# Tuning a minibinder against a response regulator receiver domain

The target is a response regulator receiver domain-containing protein from Pseudobacteriovorax antillogorgiicola.

Target sequence: MVPYRYPFELFASNHGLAMTSVLVVDDDPFFREVAKRQLEHQGFQVFDAGNGEETIKIFGEESIDIVVLDYMLPGMKGDEVARRLISSGATCPIIFVSGADPEILAAIDFNGELMAKPLSFDRLGAAIRRLTQTDSEHQAS

Starting minibinder, 82 residues: QNILEKAAKFLKSMSPSQLQSLRNLLMFFLQVMKEFYEKLEKALNKEDPEKIEEILQYYEEEGGFYFELFEKFIDKVEKKQQ

A model of the two together, with the target as the first chain:
Amino acid sequence: MVPYRYPFELFASNHGLAMTSVLVVDDDPFFREVAKRQLEHQGFQVFDAGNGEETIKIFGEESIDIVVLDYMLPGMKGDEVARRLISSGATCPIIFVSGADPEILAAIDFNGELMAKPLSFDRLGAAIRRLTQTDSEHQAS
Amino acid sequence: QNILEKAAKFLKSMSPSQLQSLRNLLMFFLQVMKEFYEKLEKALNKEDPEKIEEILQYYEEEGGFYFELFEKFIDKVEKKQQ
Repeated sequence: MVPYRYPFELFASNHGLAMTSVLVVDDDPFFREVAKRQLEHQGFQVFDAGNGEETIKIFGEESIDIVVLDYMLPGMKGDEVARRLISSGATCPIIFVSGADPEILAAIDFNGELMAKPLSFDRLGAAIRRLTQTDSEHQAS
Repeated sequence: QNILEKAAKFLKSMSPSQLQSLRNLLMFFLQVMKEFYEKLEKALNKEDPEKIEEILQYYEEEGGFYFELFEKFIDKVEKKQQ
């Protein structure tokens, strides 16, 4: 049996990547499993949370480089989650994932990007790399 | 007879959030199947047997992941209906 984790670790080491840590926030556990698998295949380290309270806890416990945040969370909505993260000192970018009205999200002052559902993990991965990379990597396009 | 009743109950039992979750799972599965088809067709056109084997092995693992995930989804919907 070939260890399926060897290619990702070797790839990251060979390209000088610090593994970008992504926190995926969505109340749908099936979406979180898909997101984790897809983003890990792209070389990210992925943490997931099902609600706002868990998000804030994981963000405080782990070194998170970017948050992918569903706006339509039950209970604590994504905008409130974002505000609490920022209030706690978060400076990392946030990608809001929304099928909802973009006007509501425009009222949030955040570092990041809005991405419409249905989600493309290729586009999400590209956005994550763009938002977490240094200027030298952006110029290398 | 019980199969038809179970199928009807299952289809009618989904909440709006469960229907959205199913829609998302189907969309992601279809994206993976499209990738599989495109990569396999390209490798077949190049007559590259090592690449063909690599593609089949990778997408067998992807198929297994989604198969298990759909099974978990179905179980969750059925348990809510007890």

The target's site includes a helix carrying Phe30, Glu33, Val34, Arg37 and His41, and a stretch from Lys117 to Asp122. The binder faces it with helix 2 (where edits span positions 20 to 41) and helix 3 (51 to 76).

All structures and outcomes here are computed, with no experimental confirmation. Each candidate is built from and compared with the reference, the best design so far. Edits are always to the binder, and target residues are marked as such.

## 1. Glu61Val, Phe73Tyr, Lys76Arg

Glu61 grazes target Arg37, while Phe73 and Lys76 rest on target Phe30. How does this candidate compare with the reference?

Result: It probably underperforms by a wide margin. All three replacements keep the same partners, so the contacts don't explain the drop.

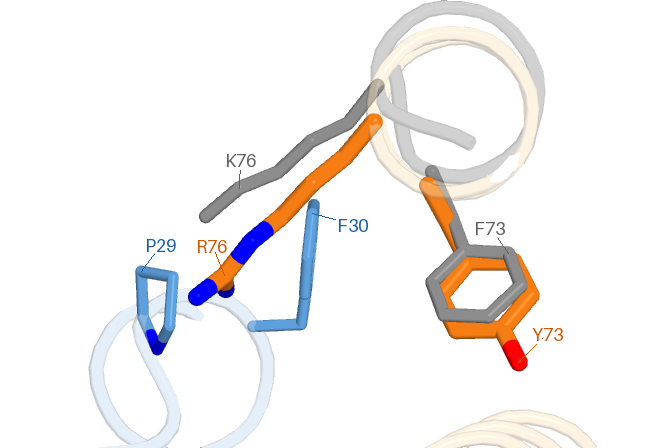
Lys76Arg and Phe73Tyr beside target Pro29 and Phe30, with old side chains gray, new ones orange and target residues blue. These views use one predicted model apiece and draw its polar contacts as dashes; some don't hold up in repeat predictions, and the text doesn't count them.

## 2. Leu25Phe, Val32Ile, Glu35Asp, Tyr66Glu

Leu25 and Tyr66 cover target Phe30 and Val34 respectively. Val32 brushes target Gln38, and Glu35 sits near the like-charged target Asp122. Is this a downgrade?

Result: Yes, a large predicted downgrade, with no reliable placement on the target. Extra bulk at 25 or charge against the valine could be responsible.

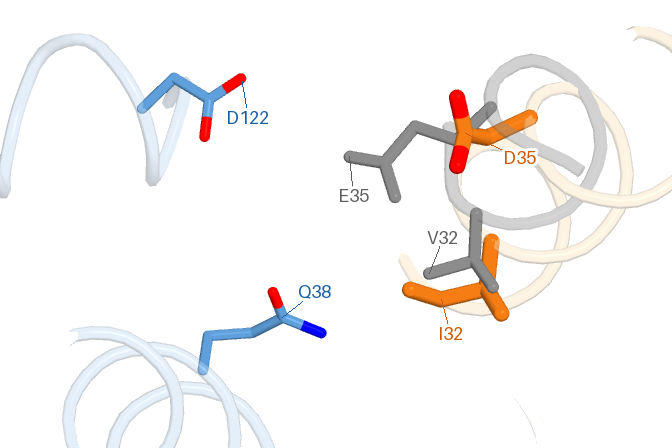
Glu35Asp and Val32Ile near target Gln38 and Asp122, overlaid on the earlier design's pose.

## 3. Tyr58Phe

Tyr58 leans on target His41. Does removing its hydroxyl strengthen or weaken binding?

Result: Neither; predicted binding stays about the same, and the reference stands. Phe58 keeps the contact, suggesting that the ring is what matters. Binder Glu35 also no longer sits close to target Asp122.

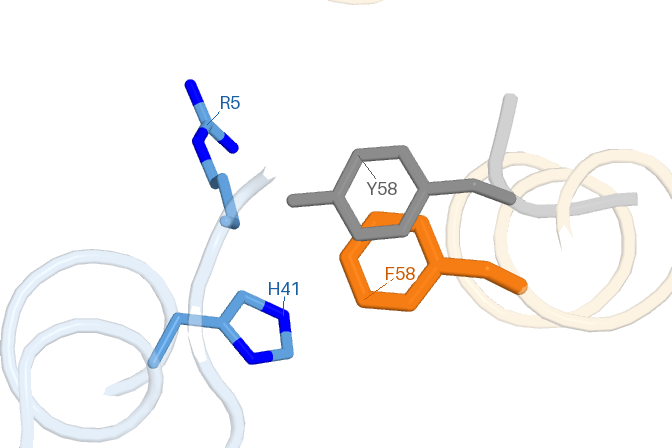
Tyr58Phe with target Arg5 and His41.

## 4. Glu35Asp, Tyr58Arg, Glu62Ala

Glu35 neighbors target Asp122, Tyr58 meets target His41, and Glu62 forms a salt bridge with target Arg37. Could these edits tighten the hold?

Result: No, the predicted hold is looser. Asp35 and Arg58 find no stable partner, and Ala62 hardly reaches the arginine. Losing the ring and the salt bridge probably outweighs any relief from charge repulsion.

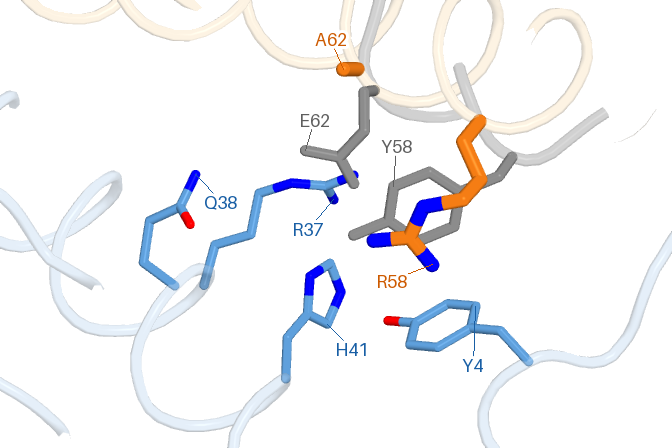
Glu62Ala and Tyr58Arg with target Tyr4, Arg37, Gln38 and His41.

## 5. Phe65Leu, Tyr66Phe, Leu69Phe

Phe65 spans target Glu33, Val34 and Arg37. Tyr66 shares that valine, and Leu69 touches target Phe30 and Glu33. Is this candidate a poorer binder?

Result: Yes, it is predicted to be far poorer, and its position is uncertain. All three side chains stay hydrophobic, so shape may matter as much as greasiness here.

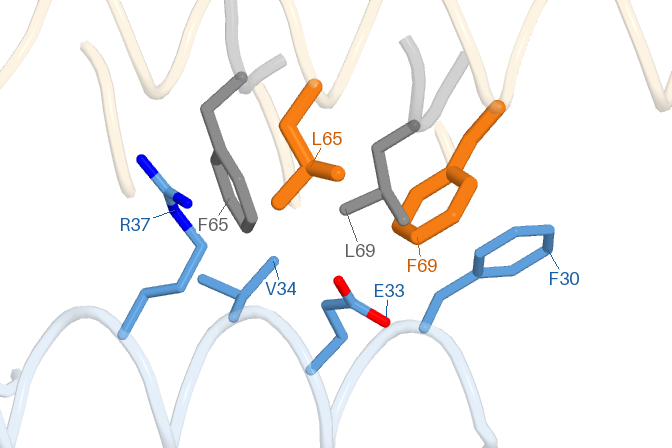
Phe65Leu and Leu69Phe with target Phe30, Glu33, Val34 and Arg37.

## 6. Ser21Thr, Phe28Thr, Tyr66Phe

Ser21 hydrogen-bonds to target Asp28. Phe28 nestles against target Phe31, Val34 and Phe121, and Tyr66 also meets that valine. Are these edits enhancing, neutral or detrimental?

Result: Strongly detrimental to predicted affinity. Thr21 trades its hydrogen bond for contact with target Phe30, Thr28 keeps only the valine, and Phe66 stays on it. New polar links to target Gln38, Ser120 and Asp122 apparently cannot compensate.

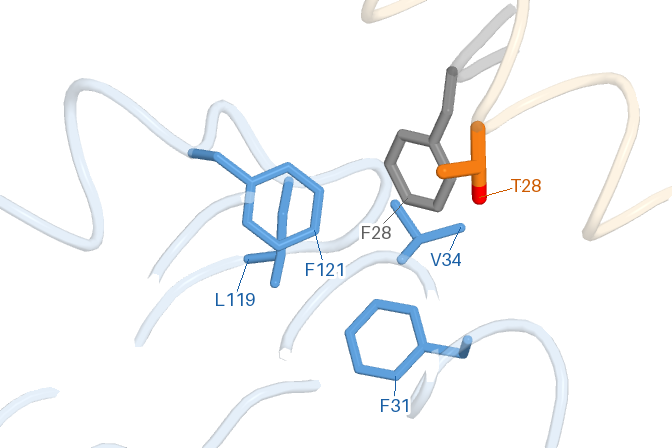
Phe28Thr with target Phe31, Val34, Leu119 and Phe121.

## 7. Leu25Glu, Glu35Arg, Tyr66Ala, Lys72Arg

Leu25 and Tyr66 lie on target Phe30 and Val34. Glu35 is near target Asp122, and Lys72 pairs with target Glu33. How does this candidate measure up?

Result: It probably falls far below the reference, and no dependable complex emerges. Both arginines look electrostatically reasonable, which makes the lost hydrophobic cover at 25 and 66 the likelier problem.

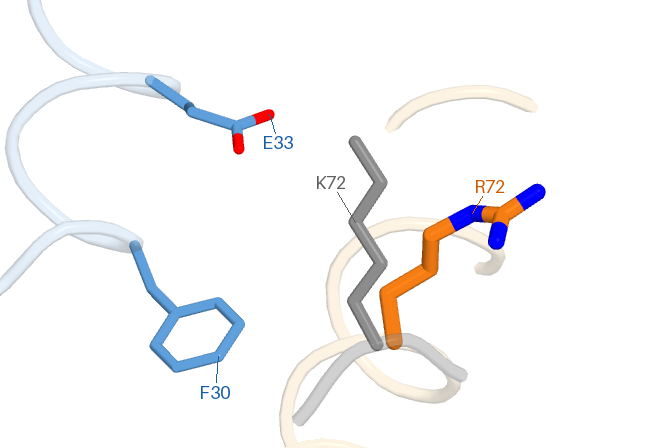
Lys72Arg near target Phe30 and Glu33, overlaid on the earlier design's pose.

## 8. Leu25Gln

Leu25 presses against the ring of target Phe30. Should glutamine here count as a downgrade?

Result: Yes, a severe predicted one. This edit alone leaves the binder without a convincing placement. Glutamine is similar in size but polar, so the spot probably needs a nonpolar side chain. The earlier changes to Phe and Glu, though mixed with other edits, are consistent with a preference for leucine.

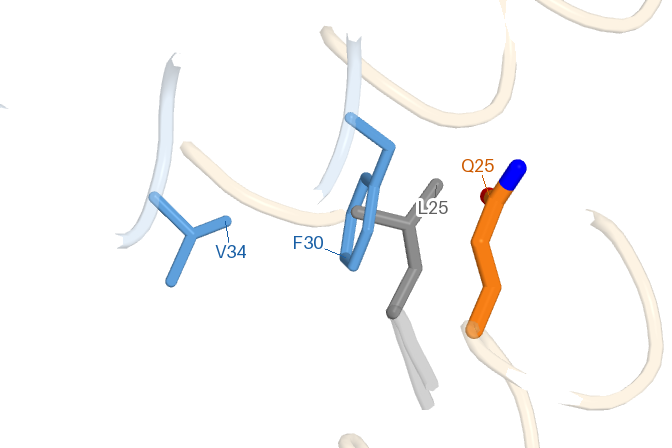
Leu25Gln with target Phe30 and Val34.

## 9. Met27Phe, Phe28Thr, Lys39Glu

Met27 touches target Pro118, Phe28 meets target Phe31, Val34 and Phe121, and Lys39 has no regular partner. Do these edits strengthen or weaken binding?

Result: They are predicted to strengthen it, and this becomes the reference. Phe27 stretches across target Pro118, Leu119 and Ser120. Thr28 meets target Val34, Gln38 and Phe121, and Glu39 reaches target Arg5. Binder Asn24 gains contact with target Lys117, and Tyr66 hydrogen-bonds to target Gln38.

Phe28Thr also appeared in candidate 6, so its value may depend on its companions. Perhaps a ring at 27 offsets the one lost at 28.

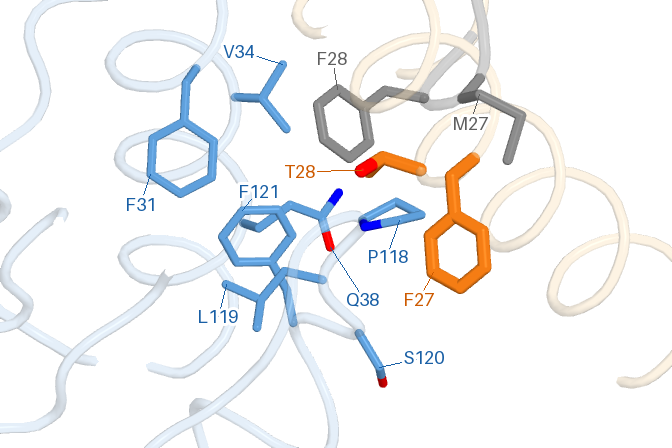
Phe28Thr and Met27Phe with target Phe31, Val34, Gln38 and Pro118 through Phe121.

## 10. Tyr59Gln, Glu62His, Lys72Tyr

Tyr59 skims target Arg5. Glu62 pairs with target Arg37 and hydrogen-bonds to target His41, while Lys72 touches target Phe30 and pairs with target Glu33. Could this candidate grip more tightly?

Result: No, the expected grip is much looser, with no settled pose. Removing two salt bridges together is a plausible cause.

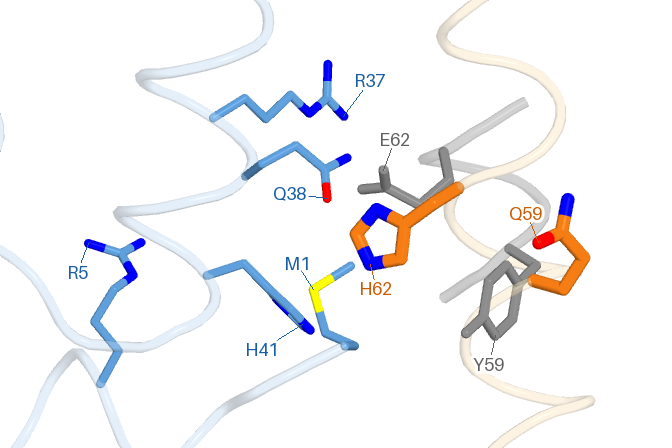
Glu62His and Tyr59Gln with target Met1, Arg5, Arg37, Gln38 and His41.

## 11. Phe27Leu, Gln31Arg, Tyr59Ala, Phe65Ile

Phe27 covers target Pro118 through Ser120, and Phe65 covers target Glu33, Val34 and Arg37. Gln31 has no lasting contact, and Tyr59 grazes target Arg5. Is this a poorer binder?

Result: Yes, far poorer in the prediction, which cannot place it with confidence. Smaller aliphatic side chains may fail to cover what the two phenylalanines did.

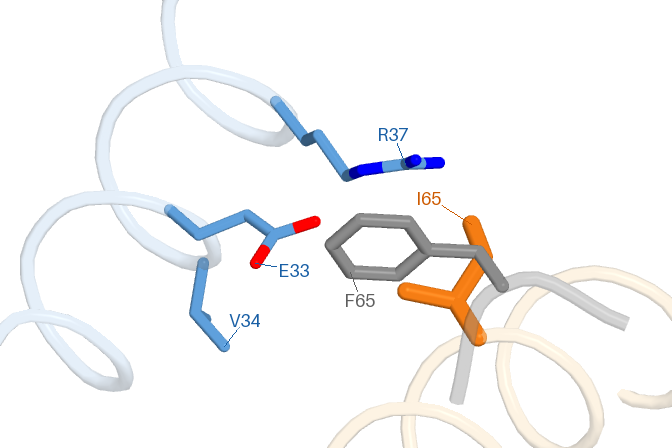
Phe65Ile with target Glu33, Val34 and Arg37.

## 12. Ser21Asp, Phe27Ile, Glu35Ile, Glu62Pro

Ser21 bonds to target Asp28, and Phe27 lies along the target's Pro118 loop. Glu35 neighbors target Asp122, and Glu62 engages target Arg37 and His41. Is the effect enhancing, neutral or detrimental?

Result: Highly detrimental to predicted affinity, and the docking is unresolved. Asp21 would face another acid, and proline both removes a salt bridge and tends to break helices. Either could contribute.

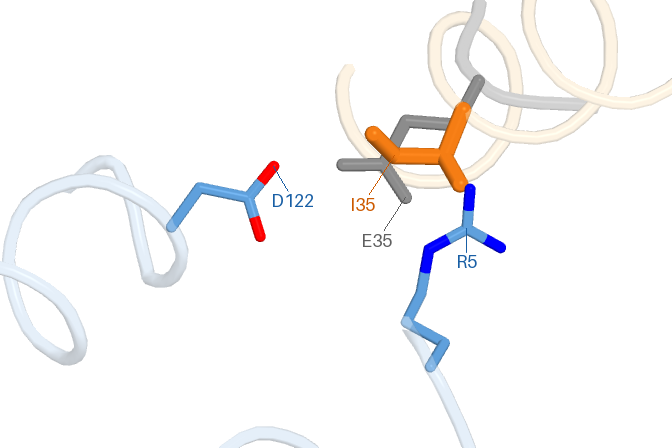
Glu35Ile near target Arg5 and Asp122, overlaid on the earlier design's pose.

## 13. Gln20Pro, Leu69Glu, Phe73Lys

Gln20 just reaches target Gly99. Leu69 and Phe73 both contact target Phe30, with Leu69 also against target Glu33. How does this candidate fare against the reference?

Result: It probably does much worse, with no trustworthy pose. Charges replace the hydrophobic cover on the target's ring, Glu69 may repel the neighboring glutamate, and proline may distort helix 2.

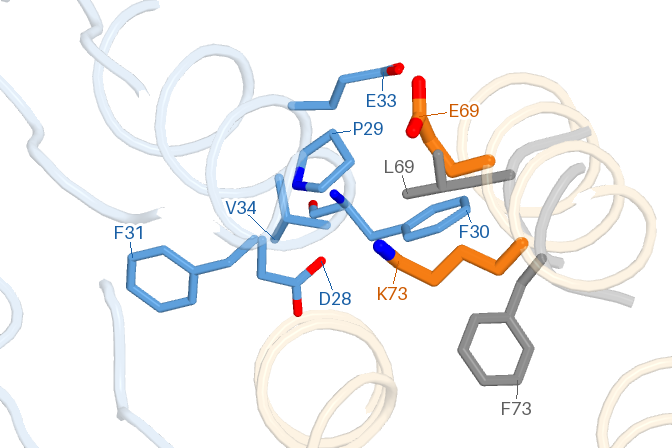
Leu69Glu and Phe73Lys near target Asp28 through Phe31, Glu33 and Val34, overlaid on the earlier design's pose.

## 14. Arg23Glu, Glu39Arg, Tyr59Phe, Tyr66Lys

Arg23 brushes target Pro118. Glu39 and, faintly, Tyr59 touch target Arg5. Tyr66 rests on target Val34 and bonds to target Gln38. Is this a step down?

Result: Yes, a steep predicted one, leaving the binder's position in doubt. Arg39 would face another arginine, and lysine seems a poor substitute for tyrosine's ring and hydroxyl.

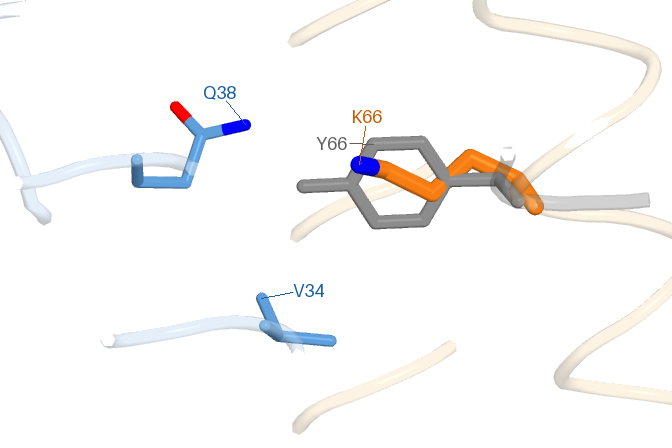
Tyr66Lys with target Val34 and Gln38.

## 15. Asn24Gln

Asn24 sits against target Lys117. Does one extra methylene strengthen or weaken binding?

Result: It is predicted to strengthen it, making this the new reference. Gln24 contacts target Phe31, Pro118 and Leu119 and hydrogen-bonds to the Leu119 backbone, while binder Gln20 takes over target Lys117. The added length probably brings the amide within reach of the loop's main chain.

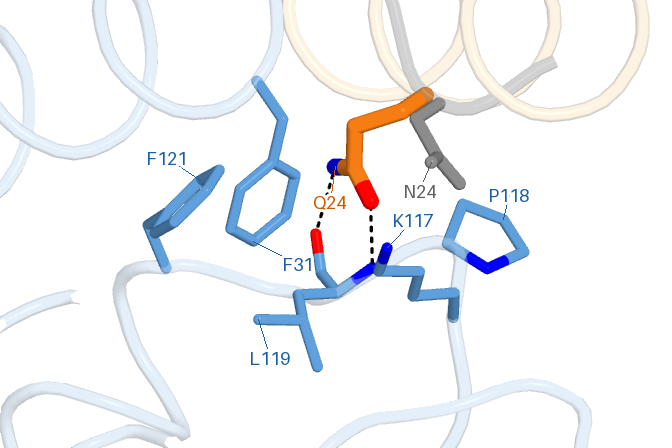
Asn24Gln with target Phe31, Lys117, Pro118, Leu119 and Phe121.

## 16. Lys51Met, Glu54Leu, Tyr59Met, Leu69Arg

Lys51 and Glu54 graze target Tyr4, Tyr59 now lacks a steady partner, and Leu69 touches target Phe30 and Glu33. Could these edits give a firmer hold?

Result: No, the modelled hold is weaker. Arg69 keeps target Phe30 and gains a salt bridge to target Glu33, but the other replacements make no lasting contact. Binder Tyr58 also loses a hydrogen bond it had formed with target His41. An added salt bridge does not guarantee a gain.

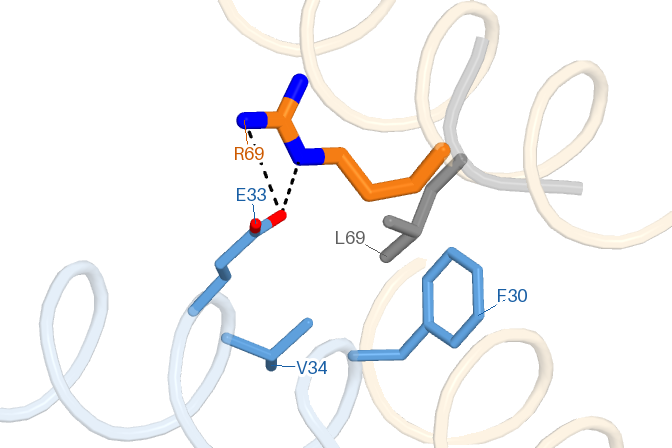
Leu69Arg with target Phe30, Glu33 and Val34.

## 17. Gln24Asp, Phe65Trp, Lys72Val

Gln24 bonds to the backbone of target Leu119, Phe65 lies on target Glu33 and Arg37, and Lys72 touches target Phe30. Is this candidate a poorer binder?

Result: Yes, it is expected to be much poorer, with no clear binding position. Aspartate is shorter than glutamine and lacks its hydrogen-bond donor, while tryptophan may crowd the target helix.

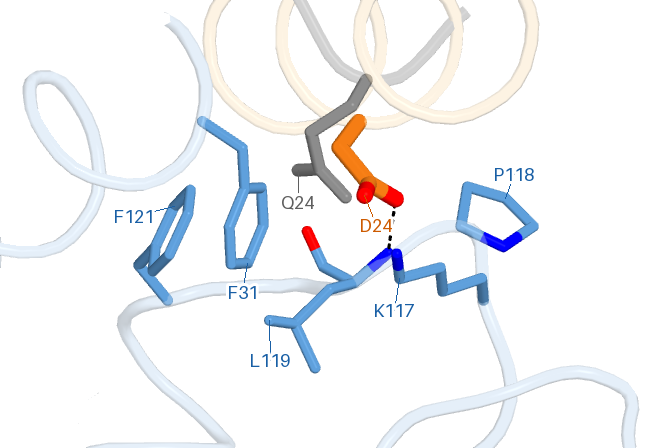
Gln24Asp with target Phe31, Lys117, Pro118, Leu119 and Phe121.

## 18. Gln31Glu, Glu35Asn, Glu41Lys, Tyr58Phe

Gln31 and Glu41 have no stable partners. Glu35 pairs with target Arg5 but lies near target Asp122. Tyr58 touches target Pro3 and Tyr4 and bonds to target His41. Are these edits enhancing, neutral or detrimental?

Result: Enhancing for predicted affinity, so this becomes the reference. Glu31 hydrogen-bonds to target Ser120 and the backbone of target Phe121, despite sitting close to target Asp122. Asn35 bonds to that aspartate, Phe58 rests on target His41, and Lys41 stays unengaged. Binder Lys72 regains its salt bridge, while Gln20 and Thr28 shed some packing.

The new hydrogen bonds at 31 and 35 plausibly drive the gain, though neither edit is tested alone.

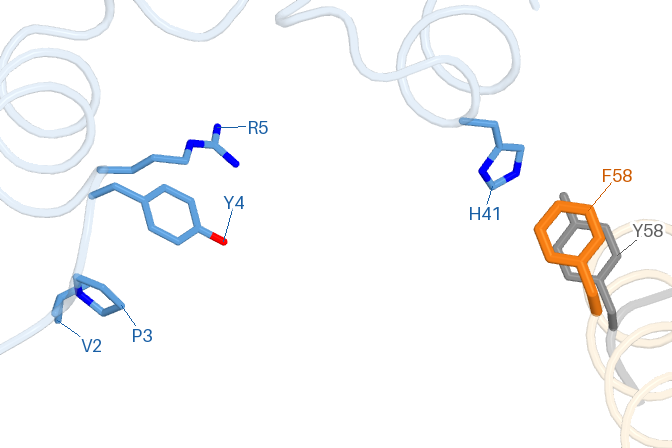
Tyr58Phe with target Val2, Pro3, Tyr4, Arg5 and His41.

## What the predictions favor

The best design is candidate 18, which carries Asn24Gln, Met27Phe, Phe28Thr, Gln31Glu, Glu35Asn, Lys39Glu, Glu41Lys and Tyr58Phe. Its modelled interface is confident, and it is predicted to bind far better than the start.

Final sequence: QNILEKAAKFLKSMSPSQLQSLRQLLFTFLEVMKNFYEELKKALNKEDPEKIEEILQFYEEEGGFYFELFEKFIDKVEKKQQ

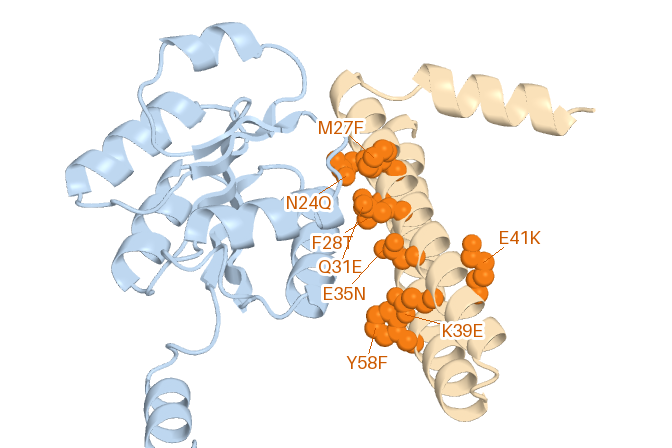
The final complex, with the target pale blue, the binder pale orange and side chains that differ from the start as orange spheres.

The predictions favor hydrophobic cover for target Phe30 from Leu25, Leu69 and Phe73. Along the same target helix, they favor Phe65, Tyr66 and an aromatic ring at 58, with Glu62 and Lys72 pairing with target Arg37 and Glu33.

Along target Pro118 to Asp122, they favor a ring at 27, with a small Thr28 beside it, and hydrogen-bonding side chains: Gln24, Glu31 and Asn35. Ser21 supplies another bond, to target Asp28.

The clearest thing to avoid is a polar residue at 25. Grouped edits also argue, less directly, against helix prolines, charges replacing hydrophobic contacts, resizing Phe65 and removing the acid at 62.